Editing a nanobody against a Prolixibacter protein

The target is the dinitrogenase iron-molybdenum cofactor biosynthesis domain-containing protein from Prolixibacter: MKTIITSKGSELTALFEKRFGRAAYYCIYDENSESISFIPNEQANAHGGAGTNAAGKMLELGIERIVSGDIGPKAKDVLEKFDVEMISLTDTGQTIEQIIRQLKTK

The starting nanobody, numbered sequentially along its chain: QVKLEESGGGLVQAGGSLRLSCAASGRTSSIKSMGWFRQTPGKERELVAAIDWDSGSTHYADSVKGRFTISRDNAKSTVYLQMNSLKPEDTAVYYCAARHRVERTTYWGPGTQVTVSS

Predicted structure:
């Protein structure tokens, strides 16, 4: 399963970012290979459509699950049509590494 | 597996219309949804329109809303994009995508060029 976690930075010690379309980075966690990588979000500063552009990016990357906080209704509509699982977190004080550990125990 | 092939691209003047088609073959009974994406050189691929295969509900990018219409023919395993009131900004390679329900993977076509001249 490929999971995206919205991140404020490009390292495992980075903090979770609750904004889906405006996150500075996306952490890609592939459960099958246990690989972790980070990509920058080139749409973070877009003047409009950041959430739906981010949803389209998830489909291009083959993402099956998103861990974020604030996903707008238009982005949700796209993600639901393409059967992408969405997990919303309210605790913004966690690191990416802490979130990955929580995903592994489930 | 699902294979996708786009057709209908070409050169058109601003204000004109084109109709894109994407035929799906292979294991088409497990398609969840289909859509159209577009890409210009040096930019990321962006969503244009999507349609849920079963319900027919649609989604459009704000930049094409009111000008483009996505539709489907389930019997032919084909999705269409009717593009009206075309602008030079619509110039891109247009890619068909299909989401597989069971595998949760996205299949892509090879793309078709649409060029809108001013």
């Amino acid at each position: 399963m490929k999971t995206i976690i919205t991140s404020k930075g490009s390292e495992l010690t980075a903090l979770f970012e609750k904004r889906f379309g405006r996150a500075a980075y996306y952490c890609i966690y592939d459960e099958n290979s246990e690989s972790i990588s980070f990509i920058p979000n080139e749409q973070a500063n877009a003047h409009g459509g950041a959430g739906t552009n981010a949803a389209g990016k998830m489909l291009e990357l083959g993402i099956e699950r998103i861990v974020s906080g604030d996903i707008g209704p238009k982005a949700k509509d796209v993600l639901e049509k393409f059967d992408v699982e969405m997990i919303s977190l309210t605790d913004t004080g966690q690191t990416i590494e802490q979130i990955i550990r929580q995903l592994k125990t489930k | 597996q699902v294979k996708l092939e786009e057709s209908g691209g070409g050169l058109v003047q601003a204000g004109g219309s084109l109709r894109l088609s994407c035929a799906a073959s292979g294991r088409t009974s497990s398609i969840k949804s289909m859509g159209w994406f577009r890409q210009t050189p040096g930019k990321e691929r962006e969503l244009v329109a999507a349609i849920d295969w079963d319900s027919g509900s649609t989604h459009y990018a704000d930049s094409v809303k009111g000008r483009f219409t996505i539709s489907r023919d389930n019997a032919k395993s084909t999705v269409y994009l009717q593009m009206n009131s075309l602008k030079p900004e619509d110039t891109a390679v247009y890619y068909c995508a299909a989401r597989h329900r069971v595998e949760r993977t996205t299949y892509w076509g090879p793309g078709t060029q649409v060029t809108v001249s001013s």

All structures and binding outcomes here are predictions, with no laboratory measurement behind them.

1. Q: In the starting binder, G35 grazes target F82, D52 and T58 brush target K81, and E103 skims target E64. What do G35N, D52P, T58V and E103D do together? A: Predicted binding is much weaker, and no reliable bound structure emerges. Crowding at position 35 or a proline distorting CDR2 could be responsible.

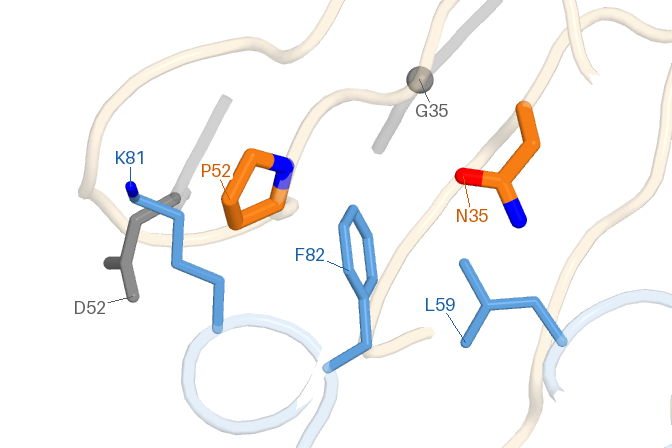
Binder edits D52P and G35N near target L59, K81 and F82, with old side chains gray, new ones orange and target residues blue. Dashes in these pictures mark polar contacts in a single prediction; the description keeps to bonds found in a majority of the models.

2. Q: Binder K32 in CDR1 rests against target D83, while T58 lightly touches target D77 and K81. How does K32Q with T58H fare? A: The pair is predicted to weaken binding. The mutant's placement is uncertain, but removing a positive charge beside an aspartate is a plausible cost.

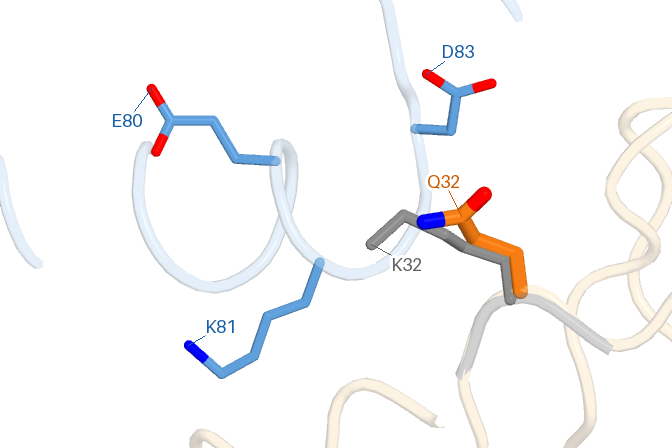
Binder edit K32Q with target E80, K81 and D83.

3. Q: What if K32D and G35D put acids at the binder positions beside target D83 and F82? A: They are predicted to destabilize the complex severely. No dependable contacts remain to inspect, though one carboxylate may repel target D83 and the other may be costly to bury near an aromatic ring.

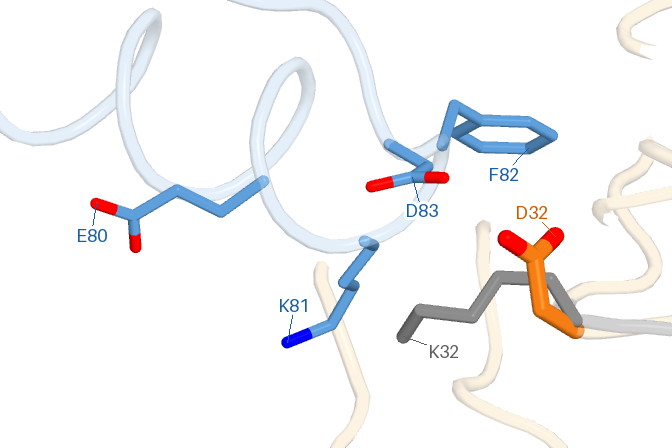
Binder edit K32D, laid onto the earlier design's pose, with target E80, K81, F82 and D83.

4. Q: Binder S57 hydrogen-bonds to target K81. In CDR3, R104 lies against target E64 and bonds to its backbone, while R101 and T106 graze target D83 and L59, respectively. What follows from S57E, R101K, R104Y and T106D? A: Much weaker predicted binding follows, without a trustworthy pose. The shift toward negative charge may suit this acid-bearing surface poorly.

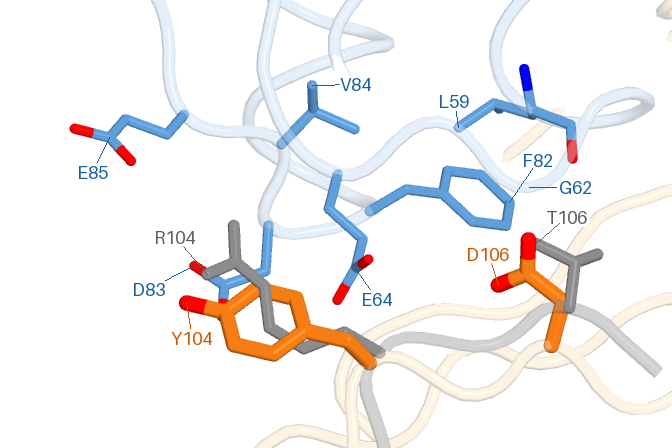
Binder edits R104Y and T106D among target residues including L59, E64 and D83.

5. Q: Suppose R101T and R104K replace just the binder arginines beside target D83 and E64? A: The pair is predicted to be harmless, but the incumbent stays. T101 gains a hydrogen bond to target D83, and K104 still touches target E64 without the backbone bond. Binder K32 and H59 also lose contacts, so gains and losses may cancel.

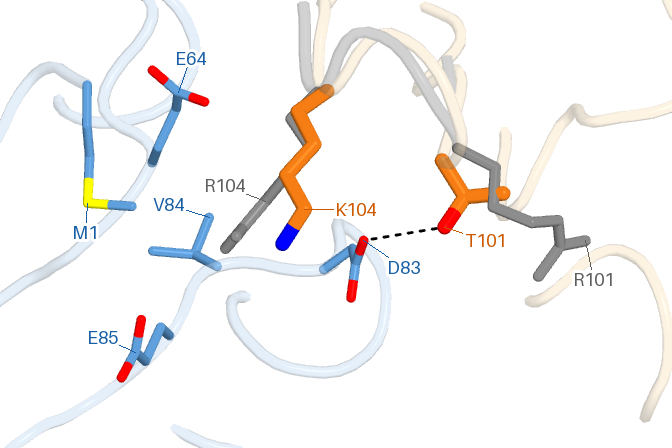
Binder edits R104K and R101T among target residues including E64 and D83.

6. Q: Binder S33 in CDR1 hydrogen-bonds to the backbone of target K81 and leans on target F82, while E103 hardly reaches target E64. What about S33A with E103D? A: The modelled interface improves, and this mutant becomes the incumbent. A33 nestles against target K81 and F82, binder K32 takes over the backbone bond, and D103 makes no lasting contact. A small nonpolar group seems to suit this spot, even though binder H59 loses contacts, but neither edit is tested alone.

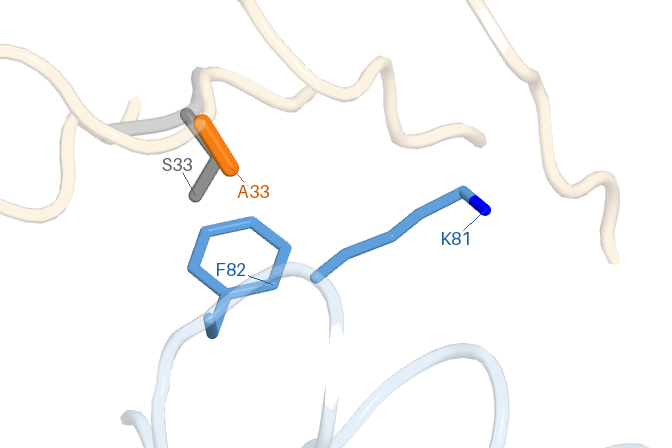
Binder edit S33A with target K81 and F82.

7. Q: Binder R99 in CDR3 lies against target F82 and hydrogen-bonds to its backbone, whereas S30 has no regular partner. What do S30G and R99D bring? A: They are predicted to be very harmful, leaving the pose unresolved. Aspartate probably lacks the reach of arginine, and its side chain cannot donate that bond.

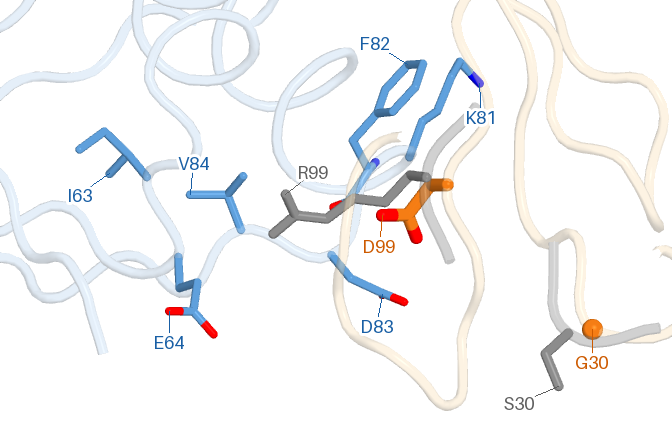
Binder edits R99D and S30G with target residues including E64, F82 and D83.

8. Q: Binder R104 touches target E64, and T106 skims target L59. How do R104H and T106A compare with the incumbent? A: The modelled interface deteriorates sharply. H104 hydrogen-bonds to target E64 and A106 remains marginal, while binder K32 loses its backbone bond to target K81. A mostly neutral histidine may be a poor substitute for a positive charge beside glutamate.

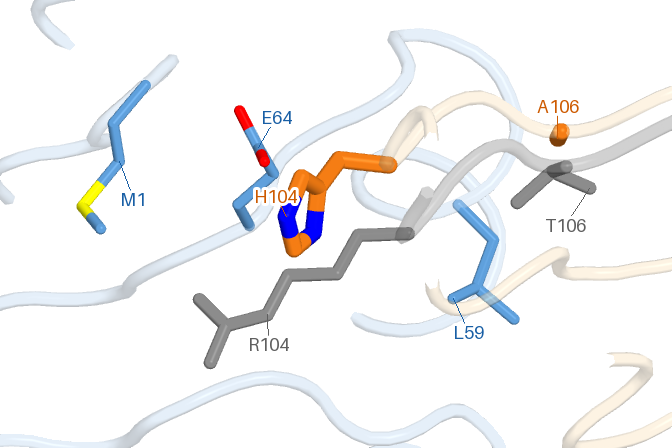
Binder edits R104H and T106A with target M1, L59 and E64.

9. Q: What happens when D52Q alters the binder's light contact with target K81, and R99M replaces the arginine bonded to target F82? A: Predicted binding is weaker. The binder shifts, Q52 brushes target K81 through D83, and M99 meets target L59 and F82 without a hydrogen bond. Binder K32, A33 and F37 lose contacts, suggesting that hydrophobic contact at 99 is not enough to hold the arrangement.

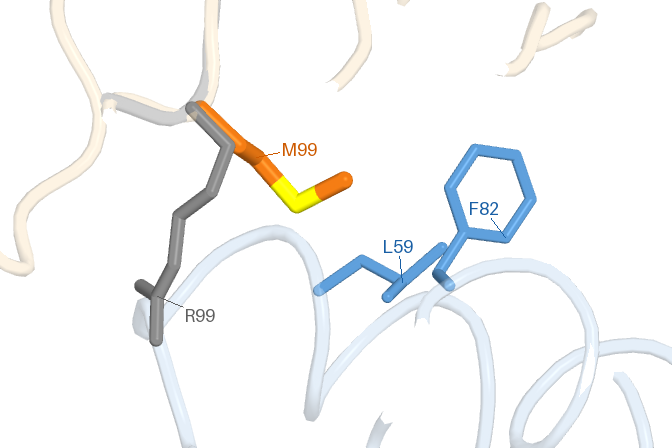
Binder edit R99M with target L59 and F82, the old binder laid onto the new pose.

10. Q: Take binder R99 again, against target F82, and T106, at the edge of target L59. What do R99K and T106I do? A: They are predicted to strengthen binding, and both carry forward. K99 preserves the contact and backbone bond with target F82, while I106 settles against target L59. Better hydrophobic packing is a likely reason, although lysine may contribute too.

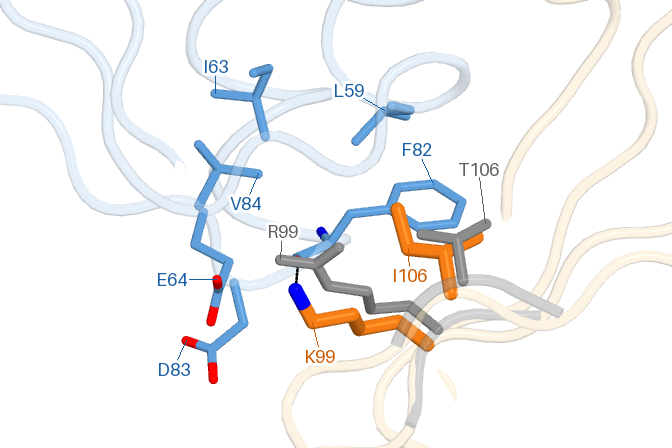
Binder edits R99K and T106I among target residues including L59, F82 and D83.

11. Q: Binder R104 now forms a salt bridge with target E64, and T58 still grazes target D77 and K81. Where do T58W and R104N lead? A: They are predicted to destabilize the complex. N104 offers target E64 a neutral hydrogen bond in place of the salt bridge, probably a poor trade, and W58 adds bulk without gaining contact.

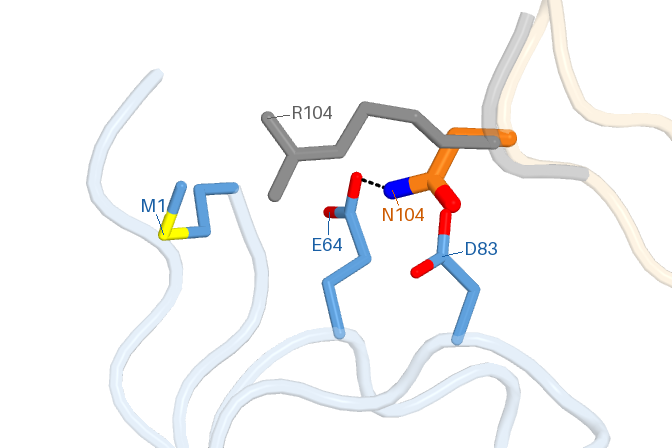
Binder edit R104N with target M1, E64 and D83.

12. Q: Binder S29 and S30 in CDR1, and H100 and T105 in CDR3, make no persistent target contact. What comes of S29F, S30G, H100F and T105R? A: Predicted binding is stronger, giving a new incumbent. None of the new residues engages the target steadily, and binder K99 loses its backbone bond to target F82, so the contacts do not explain the gain.

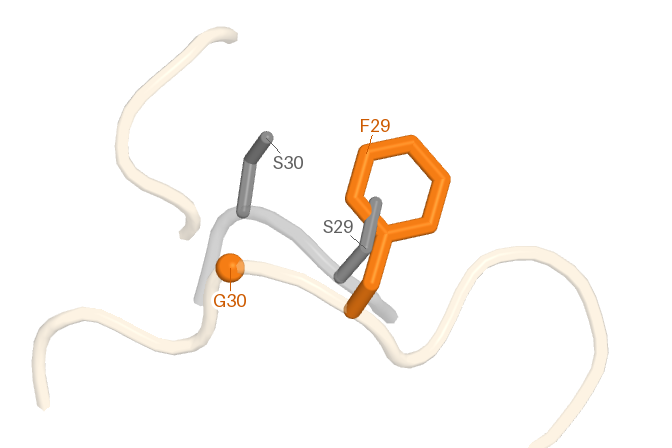
Binder edits S29F and S30G, with no target residue close enough to draw.

13. Q: In CDR2, binder I51 brushes target K81 and S57 hydrogen-bonds to it. What if I51D and S57D offer that lysine two acids? A: The edits are predicted to weaken binding greatly. D51 makes no stable contact, D57 loses the hydrogen bond, and binder R104 loses its salt bridge. Position 51 usually points into a nanobody's core, so a charge there may also disturb the loop.

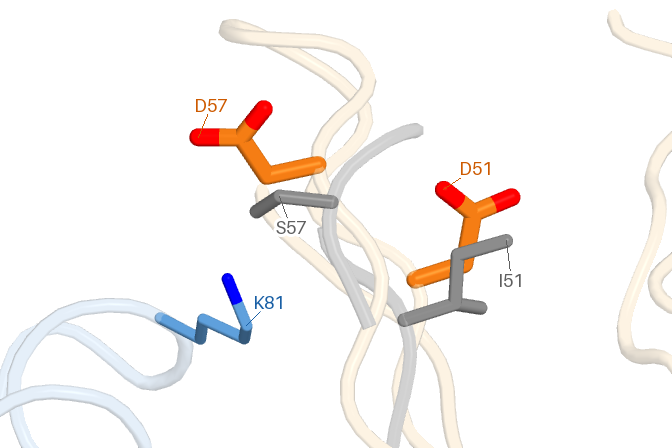
Binder edits S57D and I51D with target K81.

14. Q: Binder H59 in CDR2 sits against target T52 and V78, next to the lightly engaged T58. How do T58S and H59Q perform? A: They are predicted to stabilize the complex and join the incumbent. Q59 contacts target K74 and V78 and hydrogen-bonds to target D77, while S58 stays peripheral. Glutamine's flexible amide may account for the gain, despite binder K32 losing a backbone bond to target E80.

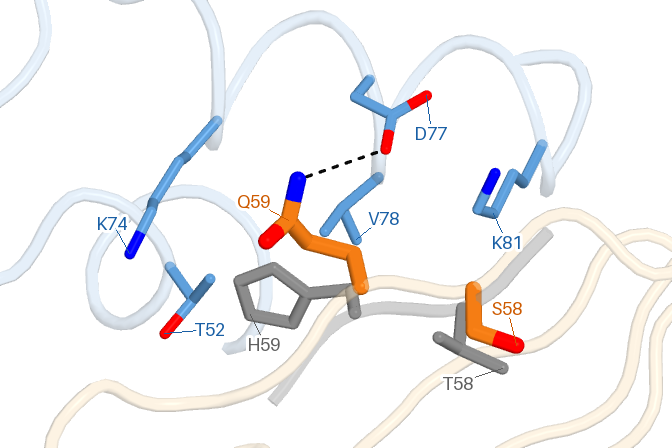
Binder edits H59Q and T58S with target T52, K74, D77, V78 and K81.

15. Q: Binder S58 skims target D77 and K81, and K99 rests on target F82. What about S58Y with the reversion K99R? A: This combination is predicted to be harmful. Yet R99 gains a backbone bond to target F82 and a salt bridge with target D83, while Y58 stays marginal. The contacts leave the loss unexplained, though bulk at 58 is a suspect, as in mutants 2 and 11.

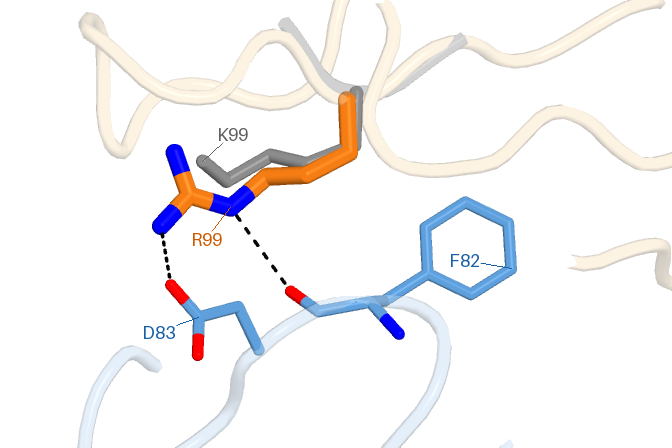
Binder edit K99R with target F82 and D83.

16. Q: Binder K32 touches target K81 and D83 and bonds to the former's backbone, while A33 fits against target K81 and F82. What do K32Q and A33M yield? A: Predicted binding is far weaker, with no credible pose. Methionine may overfill alanine's space while glutamine removes a useful charge.

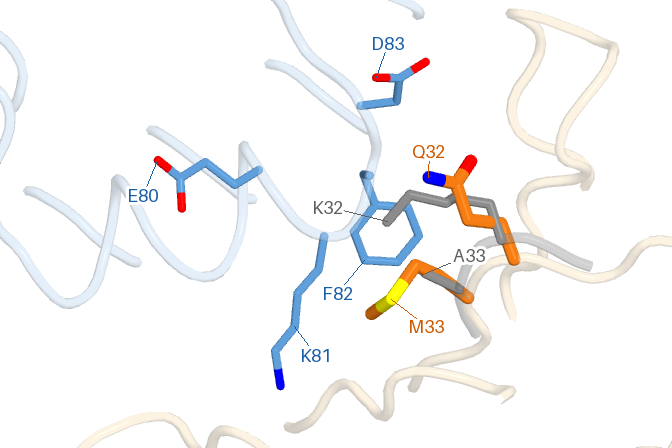
Binder edits A33M and K32Q with target E80, K81, F82 and D83.

17. Q: Binder A33, K99 and, faintly, G35 touch target F82, and Q59 bonds to target D77. What if all grow, through A33W, G35L, Q59Y and K99Y? A: The modelled interface deteriorates greatly. W33 and L35 contact target F82 and Y99 bonds to its backbone, but Y59 loses target K74 and D77, and binder K32 and F37 lose contacts too. The added bulk may displace established interactions.

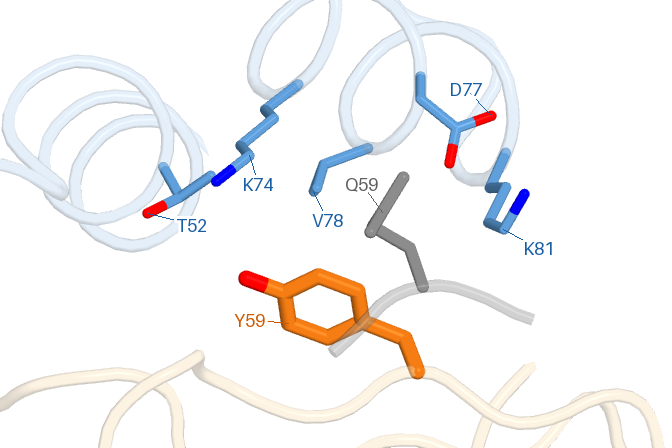
Binder edit Q59Y with target T52, K74, D77, V78 and K81.

18. Q: With binder A33 against target K81 and F82, and R104 salt-bridged to target E64, what do A33V and R104I do? A: They are predicted to destabilize the complex badly. The bound geometry is uncertain, but isoleucine cannot form a salt bridge, and even valine may be too large at 33.

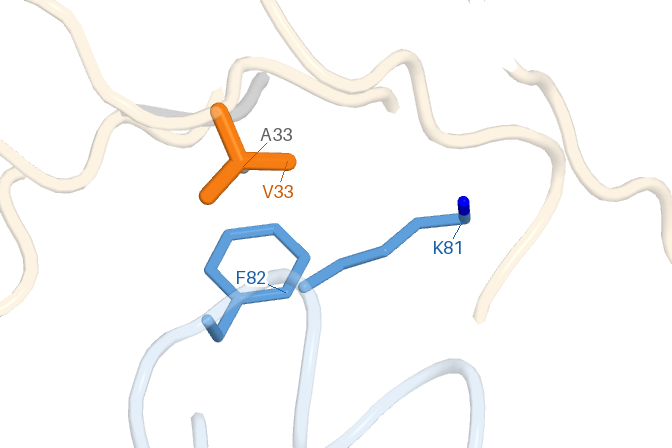
Binder edit A33V with target K81 and F82.

The best design is mutant 14, which carries S29F, S30G, S33A, T58S, H59Q, R99K, H100F, E103D, T105R and T106I. Its predicted binding is much stronger than the starting design's, and its interface is modelled with confidence.

Its sequence: QVKLEESGGGLVQAGGSLRLSCAASGRTFGIKAMGWFRQTPGKERELVAAIDWDSGSSQYADSVKGRFTISRDNAKSTVYLQMNSLKPEDTAVYYCAAKFRVDRRIYWGPGTQVTVSS

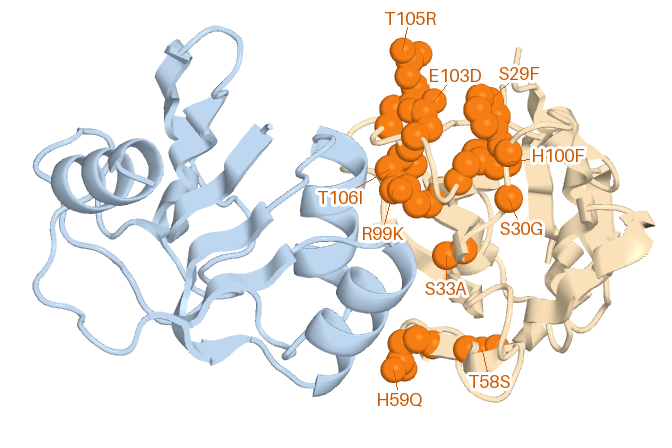
The final complex, with the target pale blue, the binder pale orange and side chains that differ from the start as orange spheres.

What does this target want from a binder? Because the edits come in groups, preferences at single positions are inferences. The predictions favor a close fit around target F82, supplied by small binder residues A33 and A50, the long positive K99 and the hydrophobic I106. They also favor positive side chains at binder positions 32 and 104, facing target D83 and E64, and neutral hydrogen-bonding groups at 57 and 59, facing target K81 and D77.

The unedited framework carries much of the remaining modelled interface. Binder F37 covers target G56 and L59, L47 meets target V78, and R45 and W108 lie against target E60. Binder E44 and D62 form salt bridges with target K57 and K74, respectively.

The predictions disfavor enlarging binder positions 33, 35 or 58, removing the positive charge at 32, 99 or 104, and placing acids at 51 and 57. An added hydrogen bond or salt bridge does not by itself ensure stronger predicted binding.